# Side-chain variants of a minibinder against carbon monoxide dehydrogenase subunit G

The site on carbon monoxide dehydrogenase subunit G from Actinomycetes posed a problem of mixed chemistry. A binder had to cover a largely nonpolar surface of phenylalanine, leucine and valine while accommodating an arginine and a glutamate. All structures and binding outcomes described here were computed, and none was measured.

Target sequence: MAEVSRTFTVAAPLEKVVAYLRDFANTEAWDPGTDTCEQTTLGPVAVGTEWHNVSSFFGRTTELTYRMTRDDPDHVVFEGRNGTAATSDDLAFEKVDDASTSITYRARLEFTGLARFADPVARLAFEVLAAKTVTQMTGVLEAR

Starting binder sequence: MSPEERELRELLRQNLEAMEEIAEAMEQVSSREDRRILMEIYEMAMEMKRHLEMMIEEAKRRQ

Predicted structure:
């Protein structure tokens, strides 16, 4: 299993931060590895909404189906899977003041079978990409 | 050595260790499909190695 957690503050109001990040299609703009992320279920974003995600890391492309499993005012969770992997993207929010928000992002990845030999590589990918993810997420949130 | 470079070198060491473990597993599995799966993971680890080496050189230039 690979897991990373980062807590950081963005200069954007809580409501704008949550509204942006609860739409998982926006990972195209802030997640360094996401090539495309398209909503596949009908209707507005809610628990049970799904996305088809195409991601690339270190010369490899993978596809996952993501599903929103939690949609609270201060906490959203997305769980992804394919035949060999299960992921969780957990975003918790705390109002710092009227113009700034603290974000705790927890990413988790589990593999099955022989794909578990990718665990140490995935752990390293999480560490290498974590700072870039924080920078890109901060950038898109503060530009709005 | 900066703290950034030191951290990157530790990640590189861990990546090289993972590559060694994958290579050993490839020699021990009996099926061609299992070797193919492990080779794909090994290739991903090789790309990670190249990326870490580039980041180390960038960190050195920032010193």
């Amino acid at each position: 299993m690979a897991e990373v957690s980062r807590t950081f503050t963005v200069a954007a109001p809580l409501e704008k931060v949550v509204a942006y990040l609860r739409d998982f299609a926006n990972t195209e703009a802030w997640d360094p590895g996401t090539d495309t992320c398209e909503q596949t279920t009908l209707g507005p974003v809610a628990v049970g909404t799904e996305w088809h995600n195409v991601s690339s890391f270190f010369g490899r492309t993978t596809e996952l189906t993501y599903r929103m499993t939690r949609d609270d005012p201060d906490h959203v969770v997305f769980e992804g899977r394919n035949g060999t992997a299960a992921t969780s993207d957990d975003l918790a929010f705390e109002k710092v003041d009227d113009a700034s928000t603290s974000i705790t992002y927890r990413a988790r990845l589990e593999f099955t079978g022989l794909a578990r030999f990718a665990d140490p590589v995935a752990r390293l990918a999480f560490e290498v990409l974590a700072a870039k993810t924080v920078t890109q997420m901060t950038g898109v949130l503060e530009a709005r | 050595m900066s703290p950034e470079e030191r951290e990157l070198r530790e990640l590189l060491r861990q990546n090289l260790e993972a590559m060694e473990e994958i290579a050993e597993a490839m020699e021990q599995v009996s099926s061609r499909e299992d070797r193919r799966i492990l080779m794909e993971i090994y290739e991903m680890a090789m790309e990670m190695k190249r990326h870490l080496e580039m980041m180390i050189e960038e960190a050195k230039r920032r010193q």

The 63-residue binder met the site with two helices. Helix 1 lay against target Phe117, Pro120, Leu124 and Glu127. Helix 2 covered nonpolar residues from target Leu114 to Val128 and also reached target Phe58 and Arg60. Each variant was made from the running best, initially the starting design, and compared with it. Residues belong to the binder unless marked as the target's.

## Variant 1: p.Glu7Trp + p.Glu40Asp

After p.Glu7Trp + p.Glu40Asp, the binder was predicted to hold the target far more tightly than the starting design did. In helix 1, Glu7 had no steady partner, whereas Trp7 rested against target Glu127. In helix 2, the shorter Asp40 preserved the salt bridge to target Arg60. Tryptophan may have helped by adding contact surface and removing a negative charge near an acidic residue, but neither mutation was tested alone. Both were carried forward.

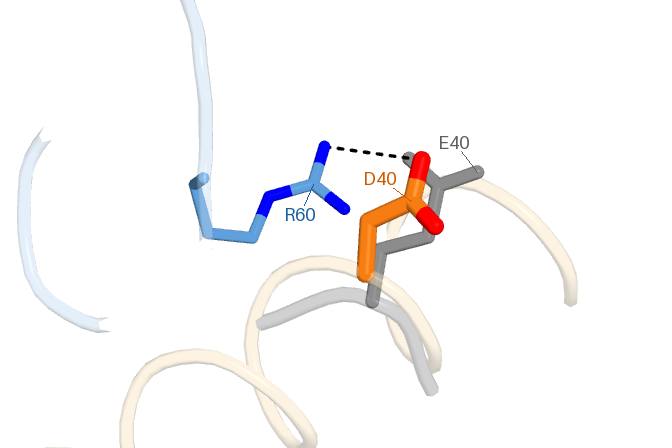
The p.Glu40Asp mutation beside target Arg60, with the old side chain in gray, the new one in orange and the target residue in blue. Each close-up shows one of several predicted models, with close polar atoms joined by dashes; the description keeps to bonds found in a majority of the models.

## Variant 2: p.Glu47Val + p.Met48Trp

With p.Glu47Val + p.Met48Trp, predicted binding went down sharply. In helix 2, Val47 still met target Phe58. Trp48 kept methionine's partners, target Phe58, Leu124 and Ala125, and added target Phe57, Val121 and Val128. However, the binder shifted, and Gln14 lost target Leu124. The rigid indole may have been too bulky to fit without moving the helices. The pair was dropped.

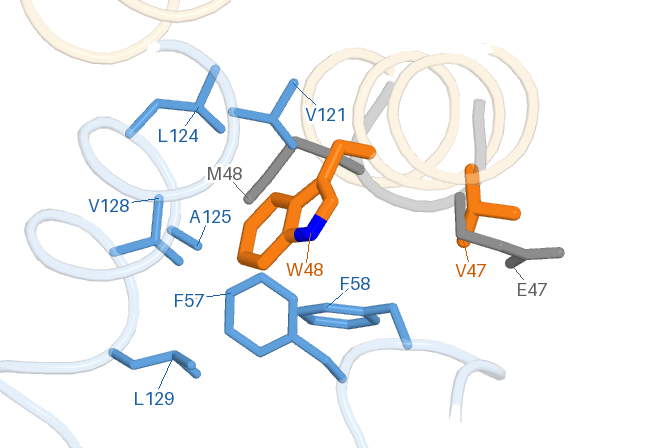
The p.Glu47Val + p.Met48Trp mutations among target Phe57, Phe58, Val121, Leu124, Ala125 and Val128.

## Variant 3: p.Met44Glu + p.Met48Val

Against the running best, p.Met44Glu + p.Met48Val lost heavily on predicted binding. Met44 in helix 2 had touched target Arg60 and Val121, and Met48 target Phe58, Leu124 and Ala125. The variant could not be placed reliably on the target, so its contacts were unknown. Burying a carboxylate or shortening residue 48 could each have been costly. Neither mutation was kept.

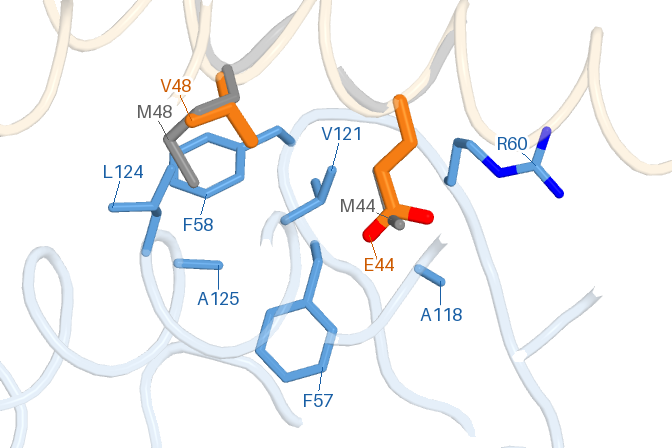
The p.Met44Glu + p.Met48Val mutations with target Phe58, Arg60, Val121, Leu124 and Ala125.

## Variant 4: p.Ile22Tyr

The binder bearing p.Ile22Tyr was predicted to stick to the target far worse than the running best. Ile22 in helix 1 had leaned on target Phe117. Tyrosine retained that contact, hydrogen-bonded to the same residue's backbone and reached target Val121, while Ala18 lost target Pro120. The new hydrogen bond apparently did not repay the cost of fitting a large ring and removing water from its hydroxyl. Ile22 stayed.

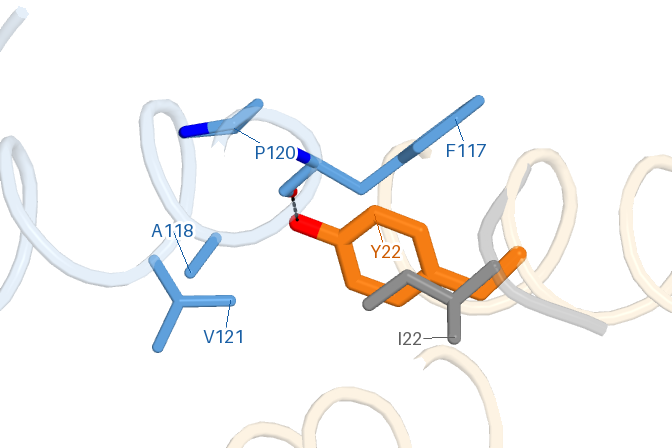
The p.Ile22Tyr mutation near target Phe117, Ala118, Pro120 and Val121.

## Variant 5: p.Glu47Asn + p.Met48Leu

After p.Glu47Asn + p.Met48Leu, the modelled binder held on more tightly than the running best did. Asn47 kept glutamate's contact with target Phe58 and added a hydrogen bond to its backbone. Leu48 met target Phe58 and Leu124, though here it missed methionine's contact with target Ala125. An amide can donate a hydrogen bond where a carboxylate cannot, and leucine has less flexibility to lose on binding than methionine, so either could have contributed. Both entered the running best.

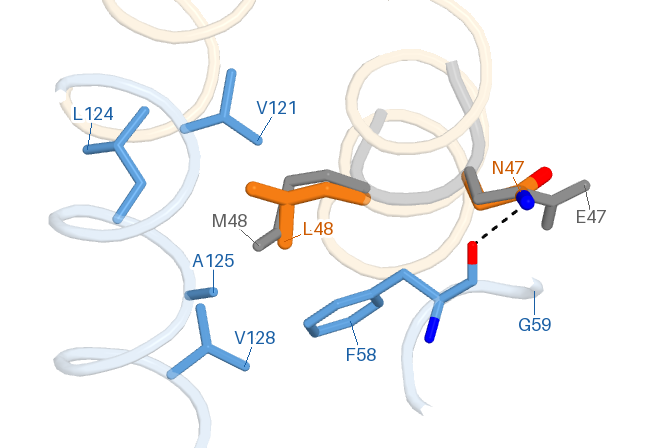
The p.Glu47Asn + p.Met48Leu mutations beside target Phe58, Gly59, Leu124 and Ala125.

## Variant 6: p.His51Asp

With p.His51Asp, computed binding went down. His51, late in helix 2, had rested against target Phe58, which aspartate only grazed. A short, charged side chain was probably a poor replacement for a ring beside this aromatic residue. His51 was retained.

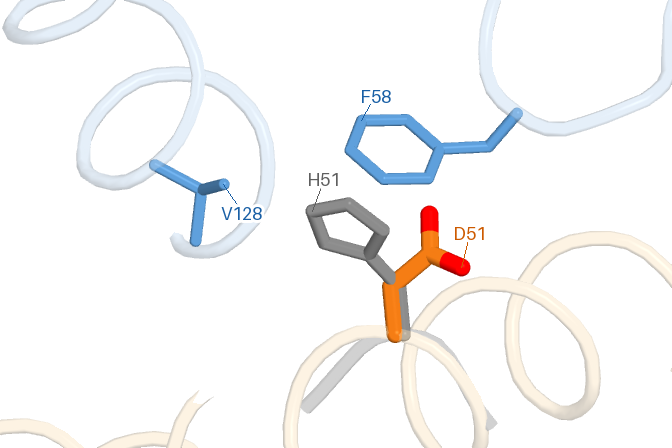
The p.His51Asp mutation with target Phe58 and Val128.

## Variant 7: p.Met44Val

Against the running best, p.Met44Val won on predicted binding. Valine remained beside target Arg60 and exchanged target Val121 for target Phe57. Elsewhere, Ile41 gained target Val121, Leu38 target Leu114, and Leu11 target Glu127, while Ala18 lost target Pro120 and Ile41 lost target Ala115. The compact side chain may have allowed its neighbours to settle more favorably. This mutation was carried forward.

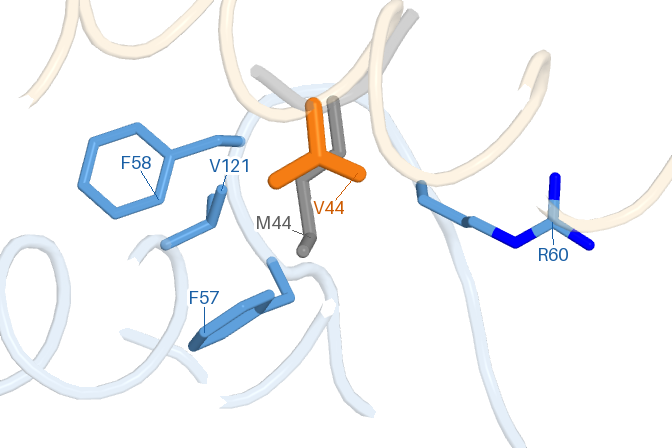
The p.Met44Val mutation among target Phe57, Phe58, Arg60 and Val121.

## Variant 8: p.Ala25Val + p.Ile41Trp

The binder bearing p.Ala25Val + p.Ile41Trp was expected to stick far worse than the running best. Val25 in helix 1 touched target Phe117, as alanine had. Trp41 in helix 2 kept target Ala118 and Val121 and reached target Phe57 and Phe111, but both it and Ile22 lost target Phe117. Added bulk at either position may have disturbed the fit around that ring. Both mutations were discarded.

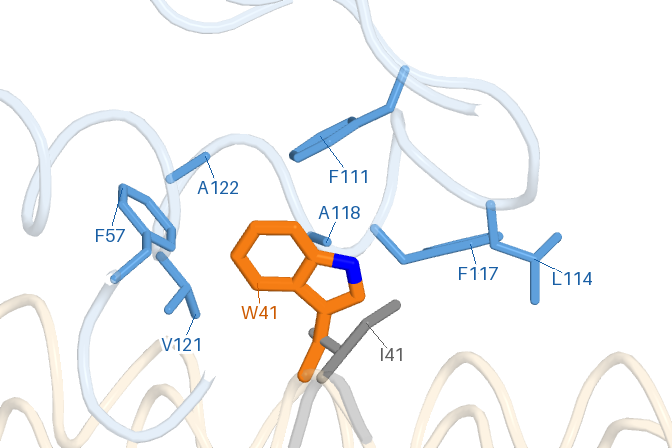
The p.Ile41Trp mutation among target Phe57, Phe111, Phe117, Ala118 and Val121.

## Variant 9: p.Asn15Tyr + p.Leu48Met

After p.Asn15Tyr + p.Leu48Met, the predicted hold on the target was far looser than that of the running best. Asn15 in helix 1 had touched target Leu124, and Leu48 by then met target Phe58, Leu124, Ala125 and Val128. No dependable bound arrangement emerged, so contacts could not explain the loss. Earlier designs had accommodated Met48, which cast suspicion on the large tyrosine without isolating it. The pair was not kept.

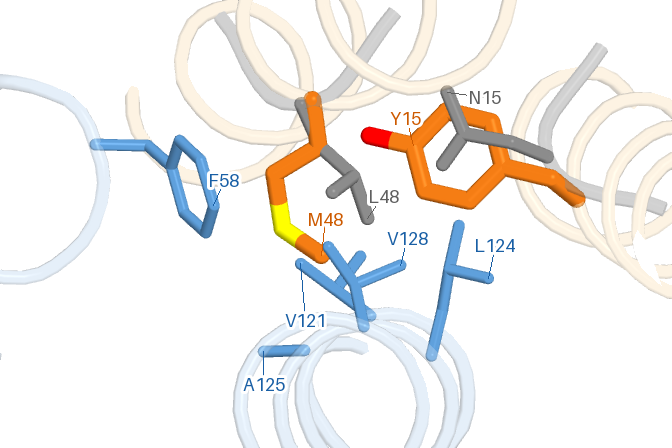
The p.Asn15Tyr + p.Leu48Met mutations with target Phe58, Val121, Leu124, Ala125 and Val128.

## Variant 10: p.Glu21Ile + p.Ala25Leu

With p.Glu21Ile + p.Ala25Leu, modelled binding fell steeply. In helix 1, Glu21 had brushed target Phe117, whereas Ile21 found no lasting partner. Leu25 stayed on target Phe117, but Ile22 lost it, suggesting that leucine crowded out its neighbour. Leu38 also lost target Leu114 and Ile41 target Val121, although Ala18 gained target Pro120. The running best was unchanged.

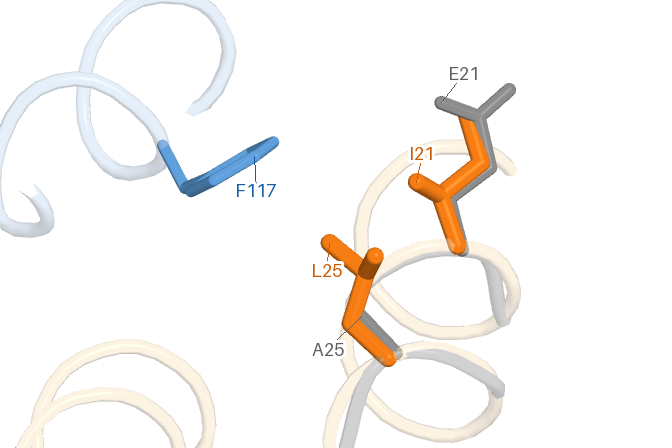
The p.Glu21Ile + p.Ala25Leu mutations beside target Phe117.

## Variant 11: p.Ala45Thr + p.Asn47Ser

Against the running best, p.Ala45Thr + p.Asn47Ser lost by a wide margin on computed binding. Both helix 2 positions kept their partners: Thr45 touched target Val121, and Ser47 retained the contact and backbone hydrogen bond with target Phe58. Elsewhere, Leu11 lost target Glu127, Leu38 lost target Leu114, and Ile41 traded target Val121 for target Ala115. A branched, polar threonine or a shorter hydrogen-bonding side chain might have altered how the helix sat. Neither was adopted.

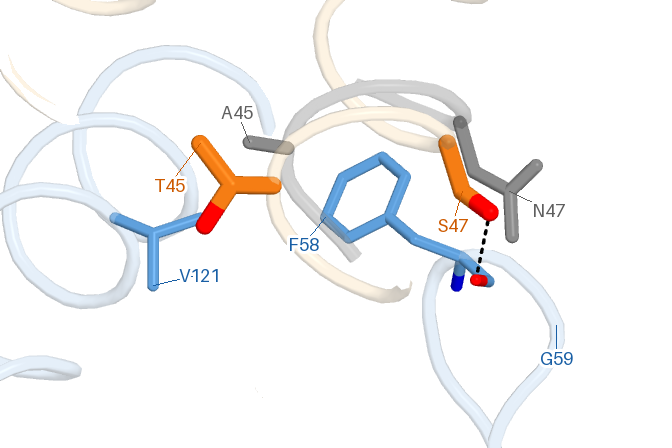
The p.Ala45Thr + p.Asn47Ser mutations near target Phe58, Gly59 and Val121.

## Variant 12: p.Leu38Tyr + p.Asn47His

The binder bearing p.Leu38Tyr + p.Asn47His was predicted to stick much worse than the running best. Tyr38 in helix 2 kept target Phe117 but gave up target Leu114. His47 touched target Phe58 and Gly59 without asparagine's backbone hydrogen bond. Ile22 also lost target Phe117, Ile41 target Val121, and Leu52 target Val128, suggesting that one or both rings loosened the fit along the interface. Both were dropped.

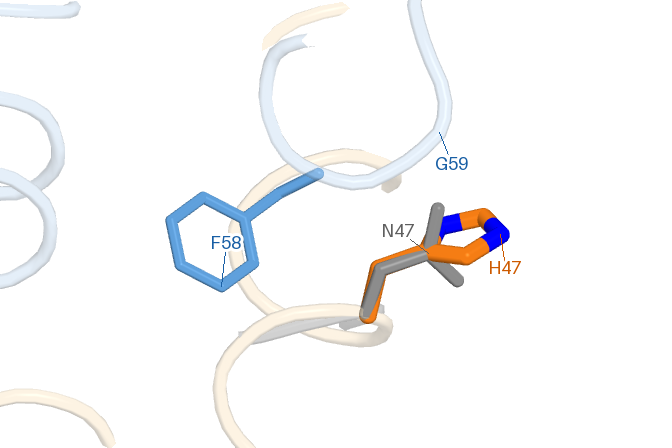
The p.Asn47His mutation beside target Phe58 and Gly59.

## Variant 13: p.Trp7Asn + p.Val44Tyr

After p.Trp7Asn + p.Val44Tyr, the modelled binder held on far more loosely than the running best did. Asn7 lacked tryptophan's contact with target Glu127. Tyr44 kept target Phe57 and Arg60 and added target Val121, but Ile41 lost target Val121 and Asp40 no longer nestled against target Arg60. Lost surface at position 7 and crowding at 44 were both plausible causes. Trp7 and Val44 remained.

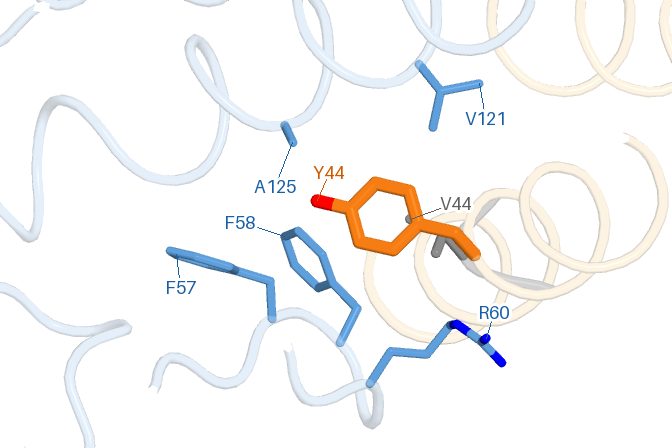
The p.Val44Tyr mutation among target Phe57, Phe58, Arg60 and Val121.

## Variant 14: p.Ala45Phe

With p.Ala45Phe, predicted binding dropped sharply. Alanine had touched target Val121, and phenylalanine extended to target Pro120 as well. Ile41 exchanged target Val121 for target Ala115, while Leu48 exchanged target Ala125 for target Val121. This single mutation suggested that position 45 had little spare room and that filling it rearranged the neighbours. Ala45 stayed.

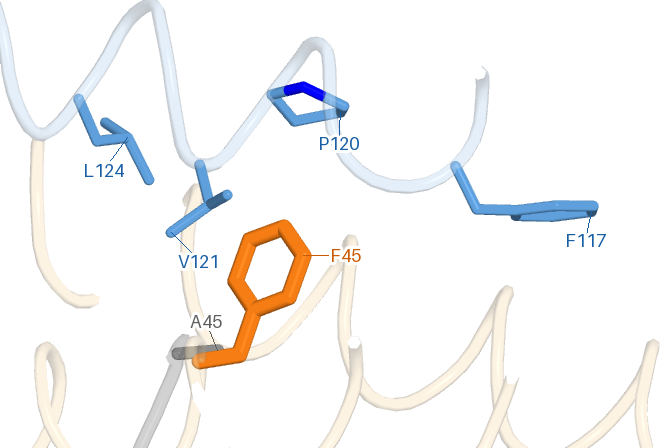
The p.Ala45Phe mutation near target Phe117, Pro120, Val121 and Leu124.

## Variant 15: p.Ile22Val + p.Ala25Ile

Against the running best, p.Ile22Val + p.Ala25Ile lost on expected binding. Both original residues had met target Phe117. Ile25 still did, but the shorter Val22 scarcely reached it. Leu38 lost target Leu114 and Ile41 lost target Val121. Moving bulk one turn along helix 1 apparently failed to reproduce the original fit, and the pair was set aside.

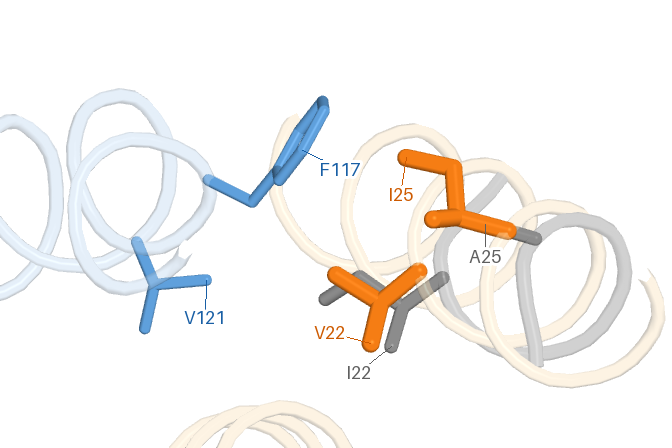
The p.Ile22Val + p.Ala25Ile mutations with target Phe117 and Val121.

## Variant 16: p.Ile41Tyr + p.His51Tyr

The binder bearing p.Ile41Tyr + p.His51Tyr was predicted to stick about as well as the running best. Tyr41 kept target Phe117 and Ala118, replaced target Val121 with target Phe111 and Leu114, and hydrogen-bonded to the backbone of target Gly113. Tyr51 kept target Phe58 and added target Val128, which Leu52 lost. Leu11 also lost target Glu127. Gains and losses may have cancelled, and neither mutation was carried forward.

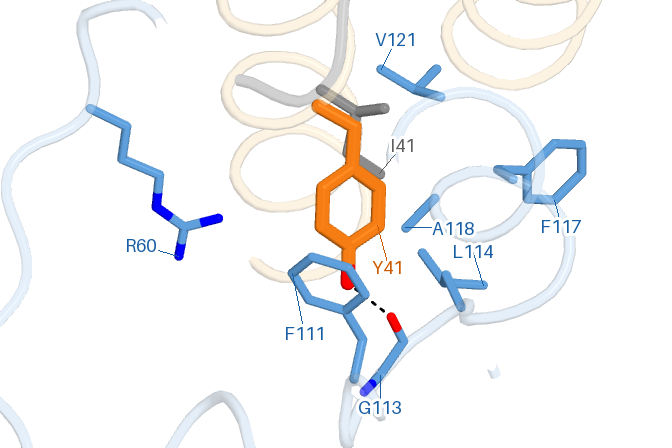
The p.Ile41Tyr mutation among target Phe111, Gly113, Leu114, Phe117, Ala118 and Val121.

## Variant 17: p.Trp7Tyr + p.Asn47Phe

After p.Trp7Tyr + p.Asn47Phe, the computed hold was far looser than that of the running best. Tyr7 hydrogen-bonded to target Glu127 instead of lying against it. Phe47 touched target Phe58, but its side chain could not hydrogen-bond to the backbone. Gln14 gained a hydrogen bond to target Arg123. The new polar contacts, which would compete with water, apparently did not offset the losses. Both mutations were dropped.

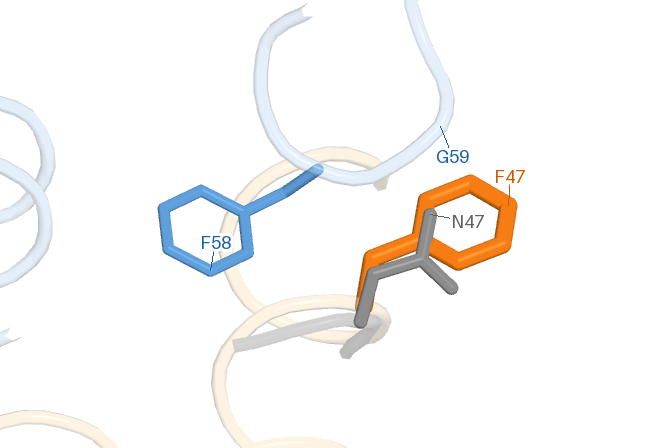
The p.Asn47Phe mutation beside target Phe58 and Gly59.

## Variant 18: p.Asn47Ile + p.His51Val

With p.Asn47Ile + p.His51Val, predicted binding went down. Both positions still touched target Phe58, but the backbone hydrogen bond disappeared. Gln14 gained a hydrogen bond to target Arg123, Ala18 reached target Pro120, and Ile41 reached target Ala115. Leu11, Leu38 and Asp40 lost close contact with target Glu127, Leu114 and Arg60, respectively. Aliphatic contact alone seemed a poorer match for this target loop, and the pair was not adopted.

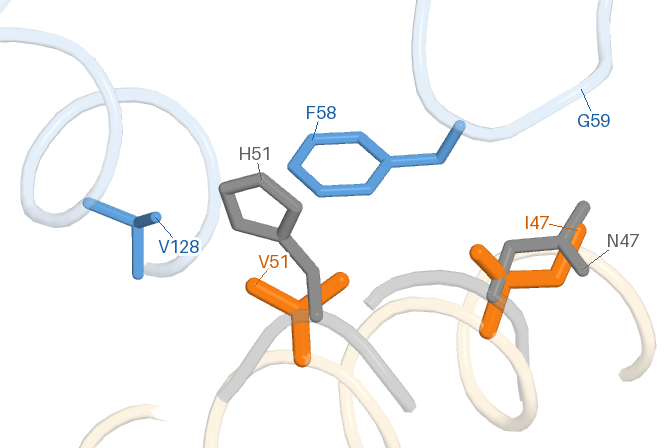
The p.Asn47Ile + p.His51Val mutations near target Phe58, Gly59 and Val128.

## Variant 19: p.Asn15Ile

Against the running best, p.Asn15Ile roughly tied on predicted binding. Isoleucine kept asparagine's contact with target Leu124 and added target Val121. The contacts did not explain why this extra nonpolar surface brought no clear benefit. Asn15 was retained.

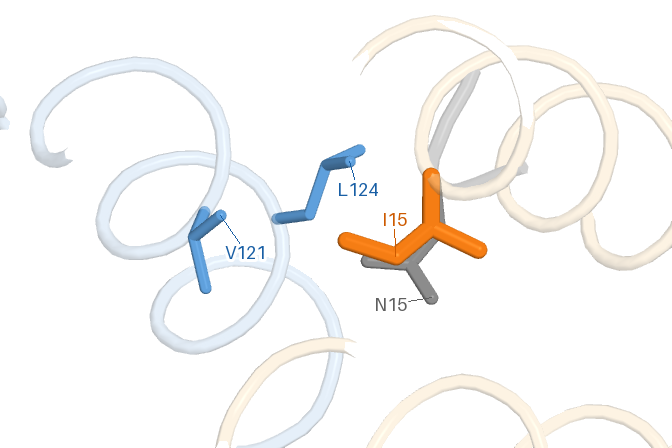
The p.Asn15Ile mutation with target Val121 and Leu124.

## The final design and the preferences of the site

Variant 7 was the overall best. It carried p.Glu7Trp + p.Glu40Asp + p.Met44Val + p.Glu47Asn + p.Met48Leu, had a confidently modelled interface, and was predicted to bind far better than the start.

Final binder sequence: MSPEERWLRELLRQNLEAMEEIAEAMEQVSSREDRRILMDIYEVAMNLKRHLEMMIEEAKRRQ

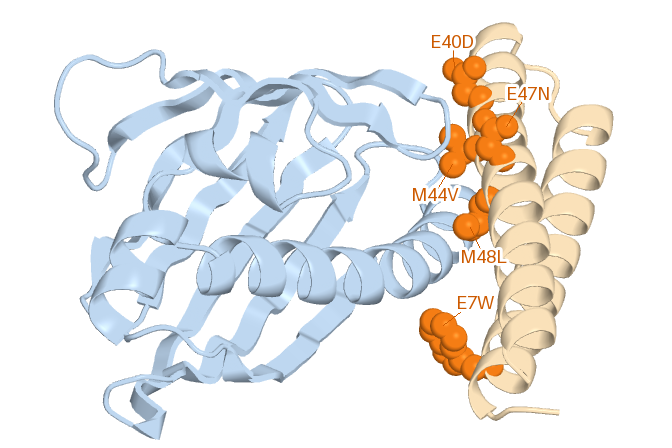
The whole final complex, with the target in pale blue, the binder in pale orange and the side chains that differ from the start as orange spheres.

The predictions favored a closely fitted nonpolar core of small and medium side chains. Ile22, Ala25, Leu38 and Ile41 surrounded target Phe117, Ala45 faced target Val121, and Leu48 bridged target Phe58 and the helix bearing target Leu124. Compact Val44, beside target Phe57 and Arg60, gave the only gain traced to a single mutation. Around this core, the favored design placed tryptophan at 7 against target Glu127, an acid at 40 opposite target Arg60, asparagine at 47 on the backbone of target Phe58, and a ring at 51 against that same residue.

The predictions disfavored added bulk at positions 22 and 45 and aspartate at 51. Paired mutations also argued, less directly, against enlarging position 25, placing aromatic rings at 38, 44 or 48, and replacing Trp7 or Asn47. Isoleucine at 15 and paired tyrosines at 41 and 51 were tolerated without gain. The main thing to avoid was a large side chain that reached more of the target at the expense of its neighbours' contacts.